Side-chain swaps in an antibody Fv directed at an ArsR/SmtB family transcription factor

A phenylalanine on one helix of the target, an ArsR/SmtB family transcription factor from Roseibium, lies where two heavy-chain loops of the starting antibody Fv meet. Around it spreads a largely nonpolar surface with charged residues at its edges. The structures and binding changes described here are computational predictions, and none has been checked by measurement.

Target sequence: MIENDIFRALADPTRRSIFEKLANGGKNASELRQGMEISQPAMSQHLAILRKAQLVREERQGRFVNYSVDPKGVTHIAQWFAKYRAFWPARVEALKDLLKEMDQ

Starting design: VH: QVQLVQSGAEVKKPGASVKVSCETSGYHVLLFGISWVRQAPGHGLEWMGWILFAADITNYAQKLQGRVTMTTDTSTSTAYMELRSLRSDDTAVYYCARSFIFDPTLKYWGQGTLVTVSS VL: DIQMTQSPSSVSASVGDRVTITCRASQGISDELAWFQHKPGKAPKLLIYAASTLHSGVPSRFSGSGSGTDFTLTISSLQPEDFATYYCQQLYSAPWTFGQGTRLEIK

Computed backbone of the complex, before any changes:
């Protein structure tokens, strides 16, 4: 299991935003880019990193690729919070700092 | 579309308990947390506490410690807030609000549940 | 606990006016502040998060600024639908407290 790869992928604010959007429902790349100031190649790179980390998966639907959250990634994130329940940070900034430290 | 649907209005007597439910969209709930926020008549918004679906991690407002319990049922994508030993000043509209596990910003809100505590 | 103090408590204004509401934290909260609009009988609605980020679907006449302890919500040209109560909320450290609110009323 590649726990460090998962949290390195989520250390980037843009990838956290993409992941949050997909957590609210599956989308194609064009739908994801709505309201984001990034190019199609940049979005494709972010999605590839998230897919490699098992956080998102893709499914072809005709000529479109639909992205959704990968259940394996959800399970690993949930297990991480359960493992560190007693130490879960009370501040959003502390959680973001922890994600950055795991990216090292 | 994300929706939070709360249980209906309740009328209670002082000393009783109330349990309000909040059903969110039924997938990926382990990536979300639920805050409970209330507003008494003539007052502002009061944050009551918060729970993560993952591992039932909770944090309660200090003034409510000992009287409030927040729980989840992942299989039904539902969060619950129970307030015990009710007093008349617990009369309020109770809201649930959902945030992402990595961002506590309250982007999605339930419709509110009026709880009236009167003799 | 971090206390959030809003001012003014209420403001009376006309359609087309520019309105500024402030929020002060009892300690530094970086940019971890959200602004909400609340109308009677409706759930609160997120306007701004991270002090200055406009939430999706919120009109561009709303803007937020500040960091540290002092924050401002600005409505550049009031519309009829903007008469409501406005709340700030700090998200820096639990408990994630709200300000006491600012009621914006028709003059």
């Amino acid at each position: 299991m590649i726990e460090n790869d998962i949290f390195r992928a989520l250390a980037d604010p843009t990838r956290r935003s993409i992941f949050e959007k997909l957590a609210n429902g599956g989308k194609n790349a064009s739908e994801l880019r709505q309201g984001m100031e990034i190019s199609q190649p940049a979005m494709s790179q972010h999605l590839a990193i998230l897919r490699k980390a098992q956080l998102v998966r893709e499914e072809r639907q005709g000529r479109f690729v639909n992205y959704s959250v990968d259940p394996k990634g959800v399970t690993h994130i949930a297990q991480w919070f359960a493992k560190y329940r007693a130490f879960w940070p009370a501040r959003v900034e502390a959680l973001k700092d922890l994600l950055k430290e795991m990216d090292q | 579309q994300v929706q939070l649907v709360q249980s209906g209005a309740e009328v209670k007597k002082p000393g009783a308990s109330v349990k309000v439910s909040c059903e969110t969209s039924g997938y990926h709930v382990l990536l979300f947390g639920i805050s409970w926020v209330r507003q008494a008549p003539g007052h502002g918004l009061e944050w009551m506490g918060w729970i993560l679906f993952a591992a039932d991690i909770t944090n309660y407002a200090q003034k409510l410690q000992g009287r409030v319990t927040m729980t989840t049922d992942t299989s039904t994508s539902t969060a619950y807030m129970e307030l015990r030993s009710l007093r008349s000043d617990d009369t309020a509209v109770y809201y649930c609000a959902r945030s992402f596990i990595f961002d506590p910003t309250l982007k999605y809100w339930g419709q509110g549940t009026l709880v009236t505590v009167s003799s | 606990d971090i206390q959030m103090t809003q001012s003014p408590s209420s403001v009376s204004a006309s359609v087309g006016d520019r309105v500024t509401i402030t929020c002060r934290a009892s300690q530094g909260i970086s940019d971890e502040l959200a602004w909400f609009q609340h109308k009677p009988g409706k759930a609160p609605k997120l306007l701004i998060y991270a002090a200055s980020t406009l939430h999706s679907g919120v009109p561009s006449r709303f803007s937020g600024s500040g960091s540290g302890t002092d924050f401002t919500l600005t409505i550049s040209s009031l519309q009829p639908e903007d008469f409501a109560t406005y709340y700030c909320q700090q998200l820096y450290s639990a408990p994630w407290t709200f300000g006491q609110g600012t009621r914006l009323e028709i003059k």

Binder residues carry the prefix H: or L: for the heavy or light chain, and target residues have none. Numbering is sequential along each chain. Each variant is built on the running best, initially the starting design, and compared with it.

The first variant is H:F100Y/H:Y108W. Both positions lie in CDR-H3, where H:Phe100 rests against Phe19 and Glu20, and H:Tyr108 against Asn24. The predicted effect on binding is strongly detrimental. No reliable complex emerges, so contacts cannot explain the loss, although both swaps add bulk for which there may be no room.

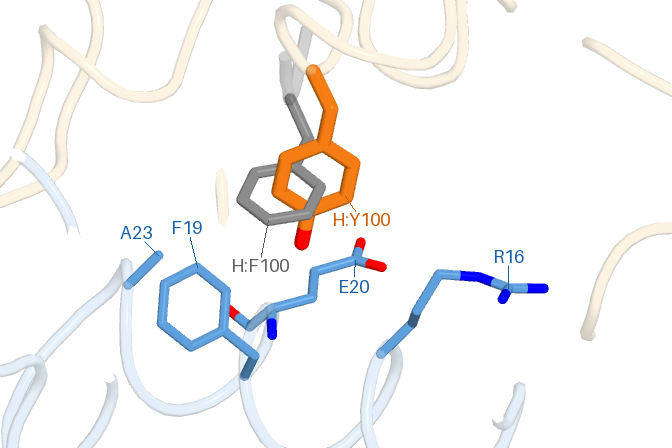
The H:F100Y swap, with the old side chain gray, the new one orange, and target residues Arg16, Phe19, Glu20 and Ala23 blue. In every panel, a dashed line is a polar contact in that particular model; some don't hold up in repeat predictions, and the text doesn't count them.

In H:I101Y/H:F102H/L:W96D, the outgoing H:Ile101 touches Phe81, H:Phe102 lies among Leu10, Ile77, Phe81, Leu95 and Leu99, and L:Trp96 of CDR-L3 has no persistent target contact. It would seem that these swaps leave predicted affinity far lower. The binder cannot be placed with confidence. Putting polar groups into nonpolar surroundings is a plausible cause, but no single swap can be blamed.

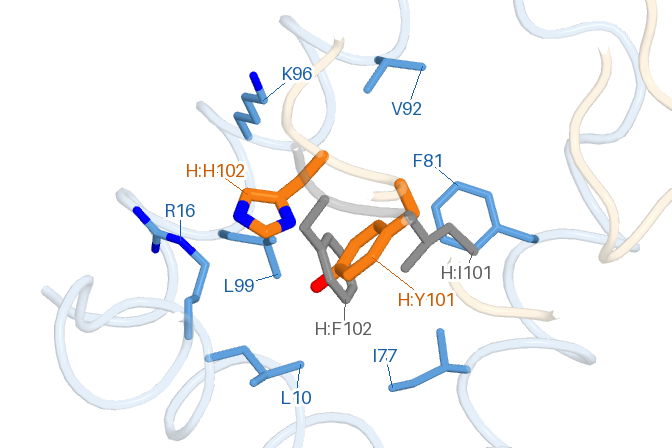
H:I101Y/H:F102H with surrounding target residues, including Leu10, Ile77, Phe81 and Leu99.

H:L52Q/H:F102P/H:K107R alters the same phenylalanine, along with H:Leu52 of CDR-H2, which touches Phe81, and H:Lys107 of CDR-H3, which forms a salt bridge with Glu20. For this variant, the computed strength of binding shrinks. The bound arrangement is uncertain. Proline removes an aromatic ring and constrains the backbone, making it a reasonable suspect among the three.

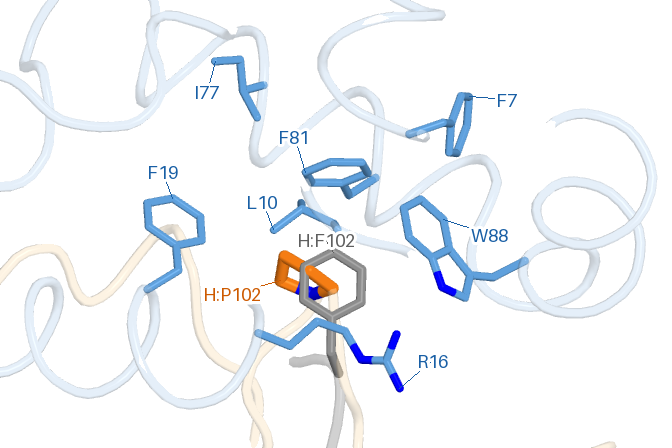
H:F102P amid target residues including Phe7, Leu10, Ile77, Phe81 and Trp88.

H:F100L/H:D103E/H:P104A stays within CDR-H3, where H:Phe100 covers Phe19 and Glu20, H:Asp103 sits near the like charge of Glu20, and H:Pro104 meets Val92. Were the binder to take on these swaps, the expected result would be a large loss of binding. The prediction yields no dependable contacts. Losing the flat ring, the stiffness of proline, or both may unsettle the loop.

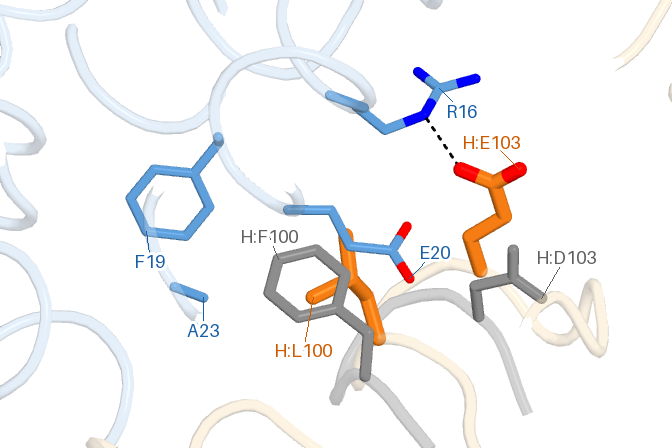
H:F100L/H:D103E beside Arg16, Phe19, Glu20 and Ala23 of the target.

H:L31F/H:I101L replaces a CDR-H1 leucine nestled among Phe19, Val69, Val74 and Ile77, and the isoleucine beside Phe81. The predicted call is sharply reduced binding, with no well-defined complex. Since both swaps remain hydrophobic, the problem is more likely one of size or shape.

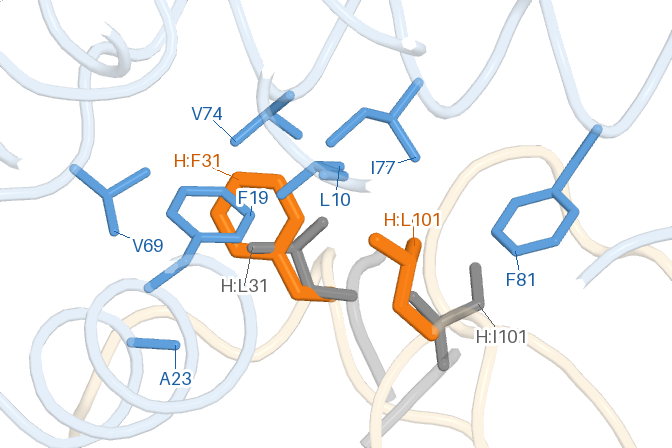
H:L31F/H:I101L with target residues including Phe19, Val69, Val74, Ile77 and Phe81.

In H:H28I/H:T105G/L:W96Y, only H:His28 of CDR-H1 starts with steady target contacts, to Ala23 and Val69. According to the prediction, the combination makes the binder worse at holding the target. Its placement is too uncertain to reveal why, and the starting design remains the running best.

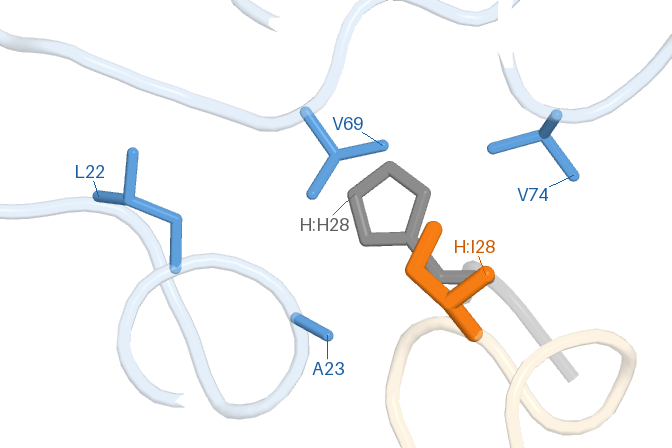
H:H28I near target residues Leu22, Ala23, Val69 and Val74.

L:Y92R changes a CDR-L3 tyrosine that lies against Arg91 and hydrogen-bonds to it. The modelled effect on binding is favorable, and this variant becomes the running best. L:Arg92 forms a salt bridge with Asp97, while L:Leu91 gains a backbone hydrogen bond to Lys96. H:Trp50 and L:Trp96 take over from H:Pro104 against Val92, and L:Glu32 is no longer close to Glu93. Better charge pairing probably helps the light chain settle along this helix.

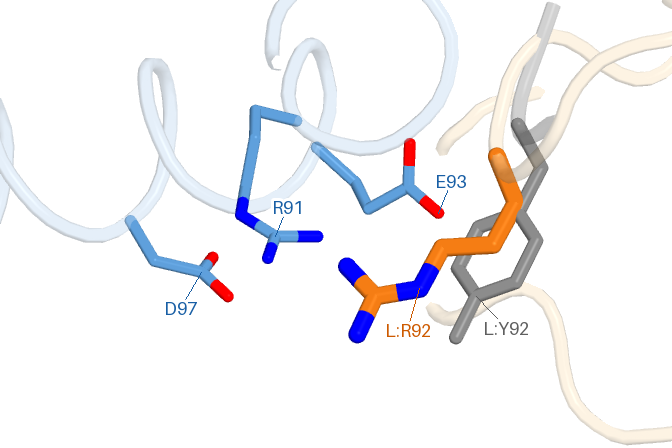
L:Y92R with Arg91, Glu93 and Asp97 of the target.

H:H28D swaps the CDR-H1 histidine, now resting on Val69, for aspartate. It would seem from the prediction that this leaves affinity lower. The aspartate only grazes Ala23 and Val74, and new contacts of H:Leu52 with Trp88 and L:Asp31 with Lys100 do not compensate. A short, charged side chain is probably poor cover for this nonpolar patch.

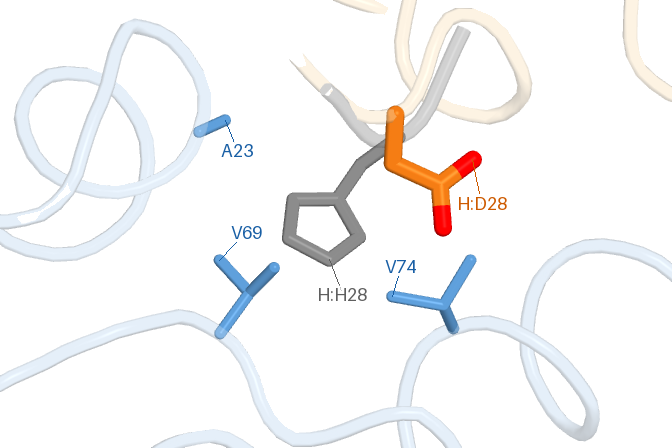
H:H28D beside target residues Ala23, Val69 and Val74.

H:F32S removes a CDR-H1 ring that lies against Ala23. For this variant, the predicted strength of binding shrinks greatly, and no trustworthy bound structure remains. The loss is large for so modest a contact, suggesting that the ring may also support the neighboring loops.

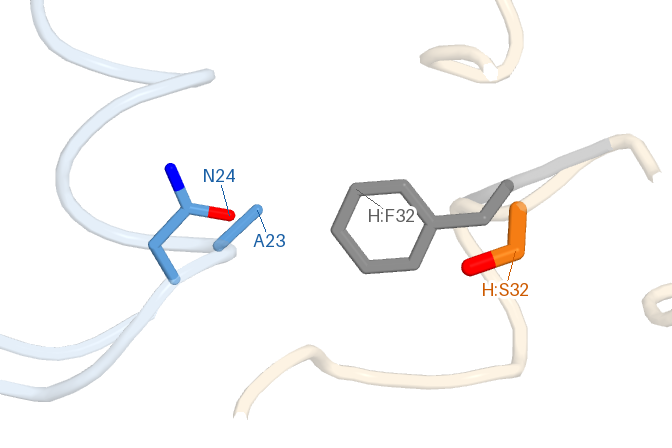
H:F32S next to Ala23 and Asn24 of the target.

H:I101M exchanges the branched CDR-H3 residue touching Phe81 for a longer, unbranched one. Were the binder to take on this swap, the expected result would be improved binding, so it is carried forward. H:Met101 keeps Phe81 and also reaches Leu10, Phe19 and Ile77, while H:Phe102 gives up Leu10, Ile77 and Phe81. Flexible methionine appears to fill this hydrophobic pocket better than the earlier arrangement does.

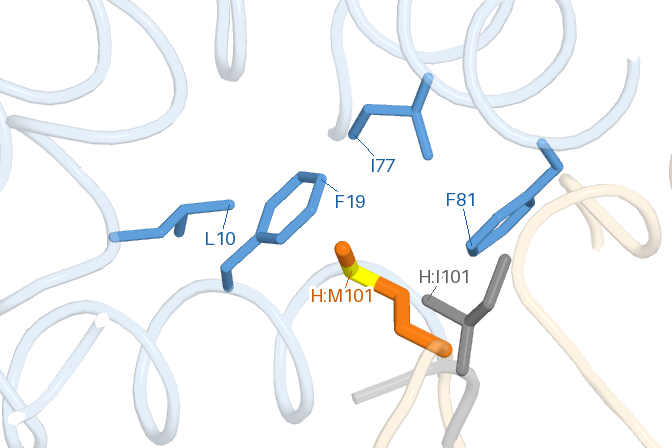
H:I101M among target residues Leu10, Phe19, Ile77 and Phe81.

L:H55Y concerns a CDR-L2 histidine with no lasting target contact. The predicted call is essentially unchanged binding, and the swap is not kept. Tyrosine likewise stays clear of the target, which probably explains the indifference, although H:His28 loses a contact with Val74.

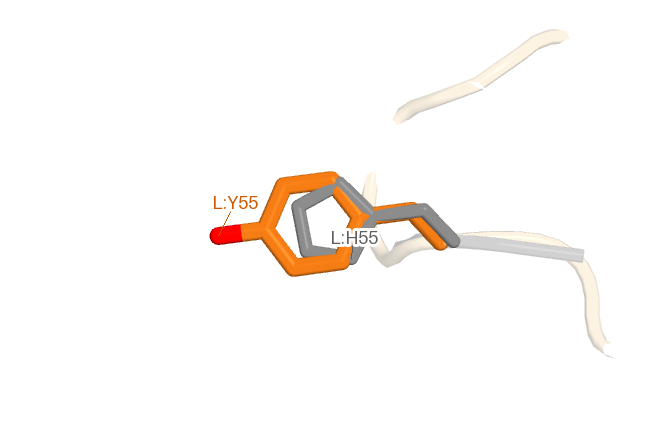
L:H55Y, with no target residue near enough to be drawn.

H:F100L now appears alone, replacing the ring that spans Phe19, Glu20 and Ala23. According to the prediction, it makes the binder much worse at holding the target. No convincing complex forms. This isolates a swap previously seen in combination, and suggests that the position needs the broad, flat face of phenylalanine as well as its hydrophobicity.

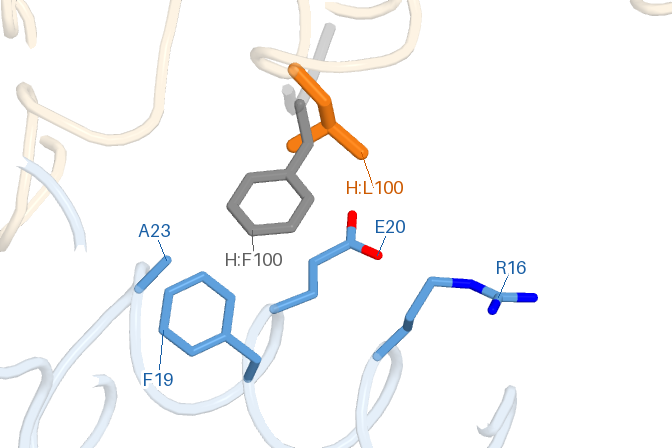
H:F100L with target residues Arg16, Phe19, Glu20 and Ala23.

H:L52K/H:D56G alters CDR-H2, where H:Leu52 now has no steady target contact and H:Asp56 makes a backbone hydrogen bond to Arg85. The computed effect on binding is favorable, and both swaps enter the running best. H:Lys52 lies against Phe81 and Trp88, whereas H:Gly56 only brushes Arg85. H:Trp50 also gains Trp88, and H:Phe102 gains Phe7. Lysine's long hydrocarbon stem and positive tip may suit the aromatic rings, though this variant does not separate the two swaps.

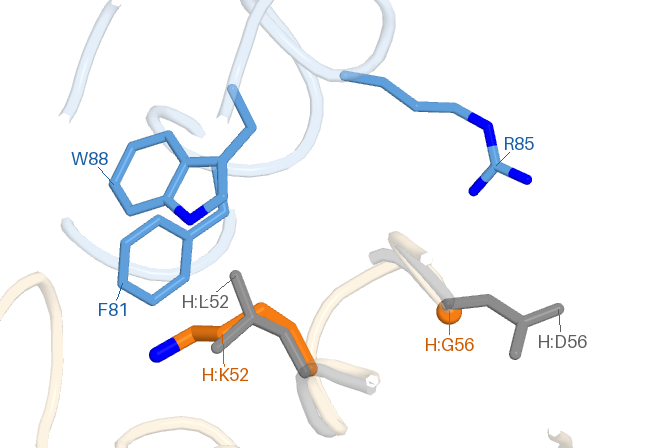
H:L52K/H:D56G beside Phe81, Arg85 and Trp88 of the target.

In H:W50M/H:D103E/L:W96Y, H:Trp50 of CDR-H2 starts against Trp88, while neither H:Asp103 nor L:Trp96 has a steady partner on the target. It would seem that the swaps leave predicted affinity higher, and all three are retained. H:Glu103 forms a salt bridge with Arg16 despite lying near Glu20, H:Met50 scarcely reaches Trp88, and L:Tyr96 makes no lasting contact. Elsewhere, H:Ala55 meets Phe81, H:Phe102 meets Val92, and L:Arg92 adds a backbone hydrogen bond to Lys96. Glutamate's extra reach may contribute, but the credit belongs to the set, particularly as H:D103E and L:W96Y each appear in an earlier unfavorable combination.

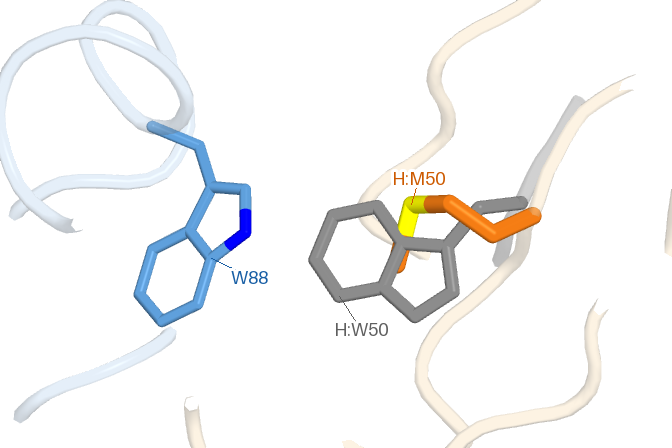
H:W50M next to target residue Trp88.

L:S30H replaces a CDR-L1 serine hydrogen-bonded to Lys100. For this variant, the modelled strength of binding persists, and the running best is unchanged. Histidine only skims Asp97 and Lys100, and L:Glu32 loses its salt bridge to Lys100. These peripheral polar contacts may be worth little because water competes for them.

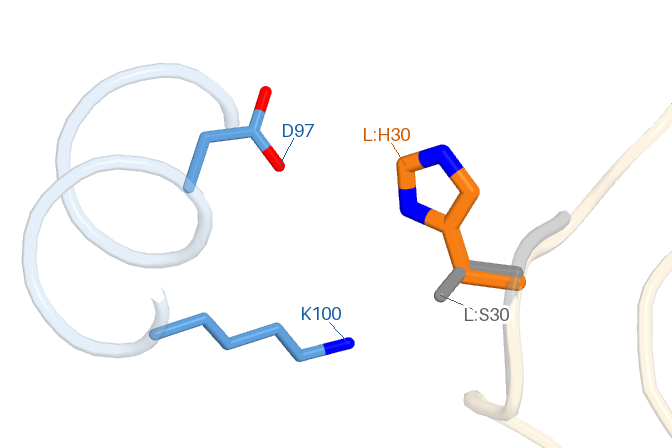
L:S30H near Asp97 and Lys100 of the target.

H:F32L/H:A54V/L:S93T spans three loops: H:Phe32 touches Ala23, H:Ala54 touches Ala78 and Phe81, and L:Ser93 hydrogen-bonds to Glu93. Were the binder to adopt these swaps, the predicted result would be a loss of binding. Valine and threonine preserve the old contacts, but H:Leu32 no longer engages the target and H:Ala55 loses Phe81. Removal of the ring is a likely cause, in keeping with H:F32S, although the bulkier valine may also displace its neighbor.

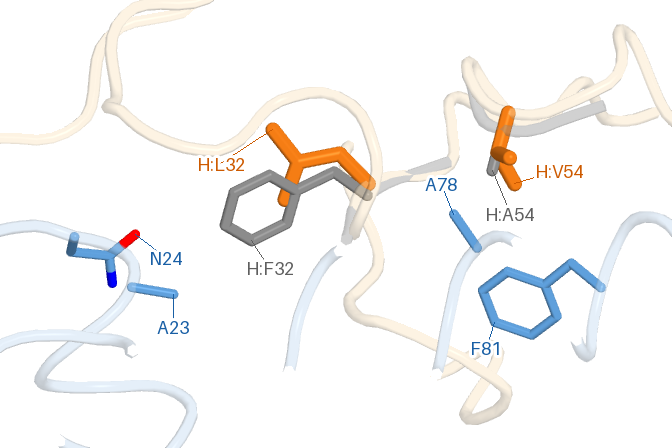
H:F32L/H:A54V with target residues Ala23, Asn24, Ala78 and Phe81.

H:G56D restores the original aspartate where glycine lightly touches Arg85. The predicted call is no appreciable change in binding, so glycine stays. Aspartate finds no steady partner, and H:Lys107 loses its packing against Glu20. The tolerance of this position implies that lysine supplies most of the benefit of H:L52K/H:D56G.

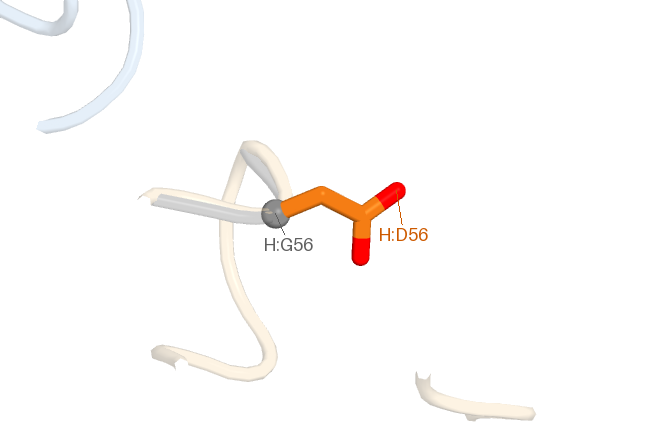
H:G56D, with no target residue within drawing range.

H:H28D/H:K52I replaces the histidine now covering Ala23, Val69 and Val74, and the lysine against Phe81. According to the prediction, the pair makes the binder far worse at holding the target. H:Asp28 only grazes Ala23, and H:Ile52 has no stable contact. Packing is also lost between H:Phe102 and Phe7, H:Lys107 and Glu20, and L:Glu32 and Lys96. The drop exceeds that for H:H28D alone, hinting that isoleucine lacks lysine's useful reach, although the backgrounds differ.

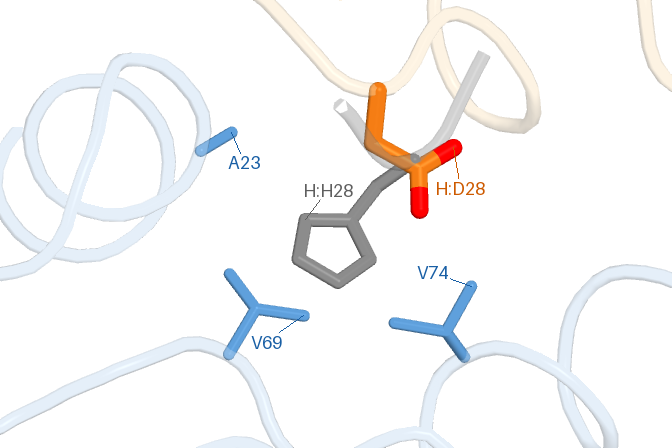
H:H28D with Ala23, Val69 and Val74 of the target.

The best design overall therefore carries H:W50M/H:L52K/H:D56G/H:I101M/H:D103E/L:Y92R/L:W96Y. It is predicted to bind far better than the starting design, and its interface is modelled with confidence.

Final design: VH: QVQLVQSGAEVKKPGASVKVSCETSGYHVLLFGISWVRQAPGHGLEWMGMIKFAAGITNYAQKLQGRVTMTTDTSTSTAYMELRSLRSDDTAVYYCARSFMFEPTLKYWGQGTLVTVSS VL: DIQMTQSPSSVSASVGDRVTITCRASQGISDELAWFQHKPGKAPKLLIYAASTLHSGVPSRFSGSGSGTDFTLTISSLQPEDFATYYCQQLRSAPYTFGQGTRLEIK

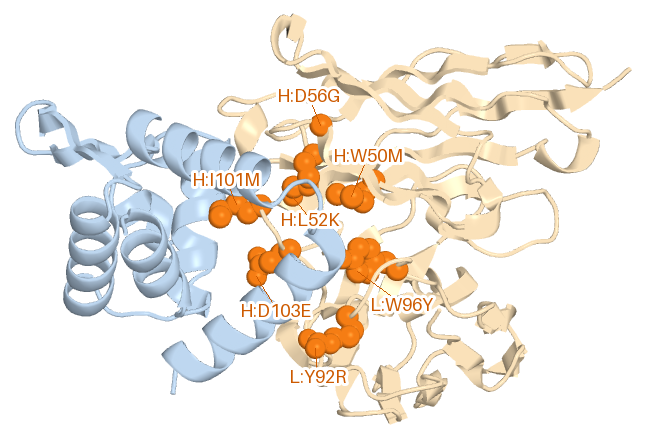
The final complex, with the target pale blue, the binder pale orange, and side chains that differ from the start as orange spheres.

Against this target, the predictions favor a closely fitted hydrophobic center supplied by CDR-H3. H:Phe100 lies over Phe19, Glu20 and Ala23, flexible H:Met101 reaches Leu10, Phe19 and Ile77, and H:Phe102 sits among residues including Phe7, Trp88, Val92, Leu95 and Leu99. CDR-H1 extends this cover with the rings of H:His28 and H:Phe32 and the aliphatic H:Leu31. Around Phe81, the favored arrangement is a long lysine at H:52, accompanied by the small H:Ala54 and H:Ala55 and by H:Ile57.

At the edges, the predictions favor complementary charges, most clearly L:Arg92 opposite Asp97. The best design also pairs H:Glu103 with Arg16, H:Lys107 with Glu20, and the acidic residues of CDR-L1 with Lys96 and Lys100. Positions H:56, L:30 and L:55 tolerate the swaps tried. The clearest things to avoid are losing the ring at H:100 or H:32 and placing aspartate at H:28. Replacing H:Phe102 or enlarging H:Leu31 also looks unfavorable, though that evidence comes only from combined swaps.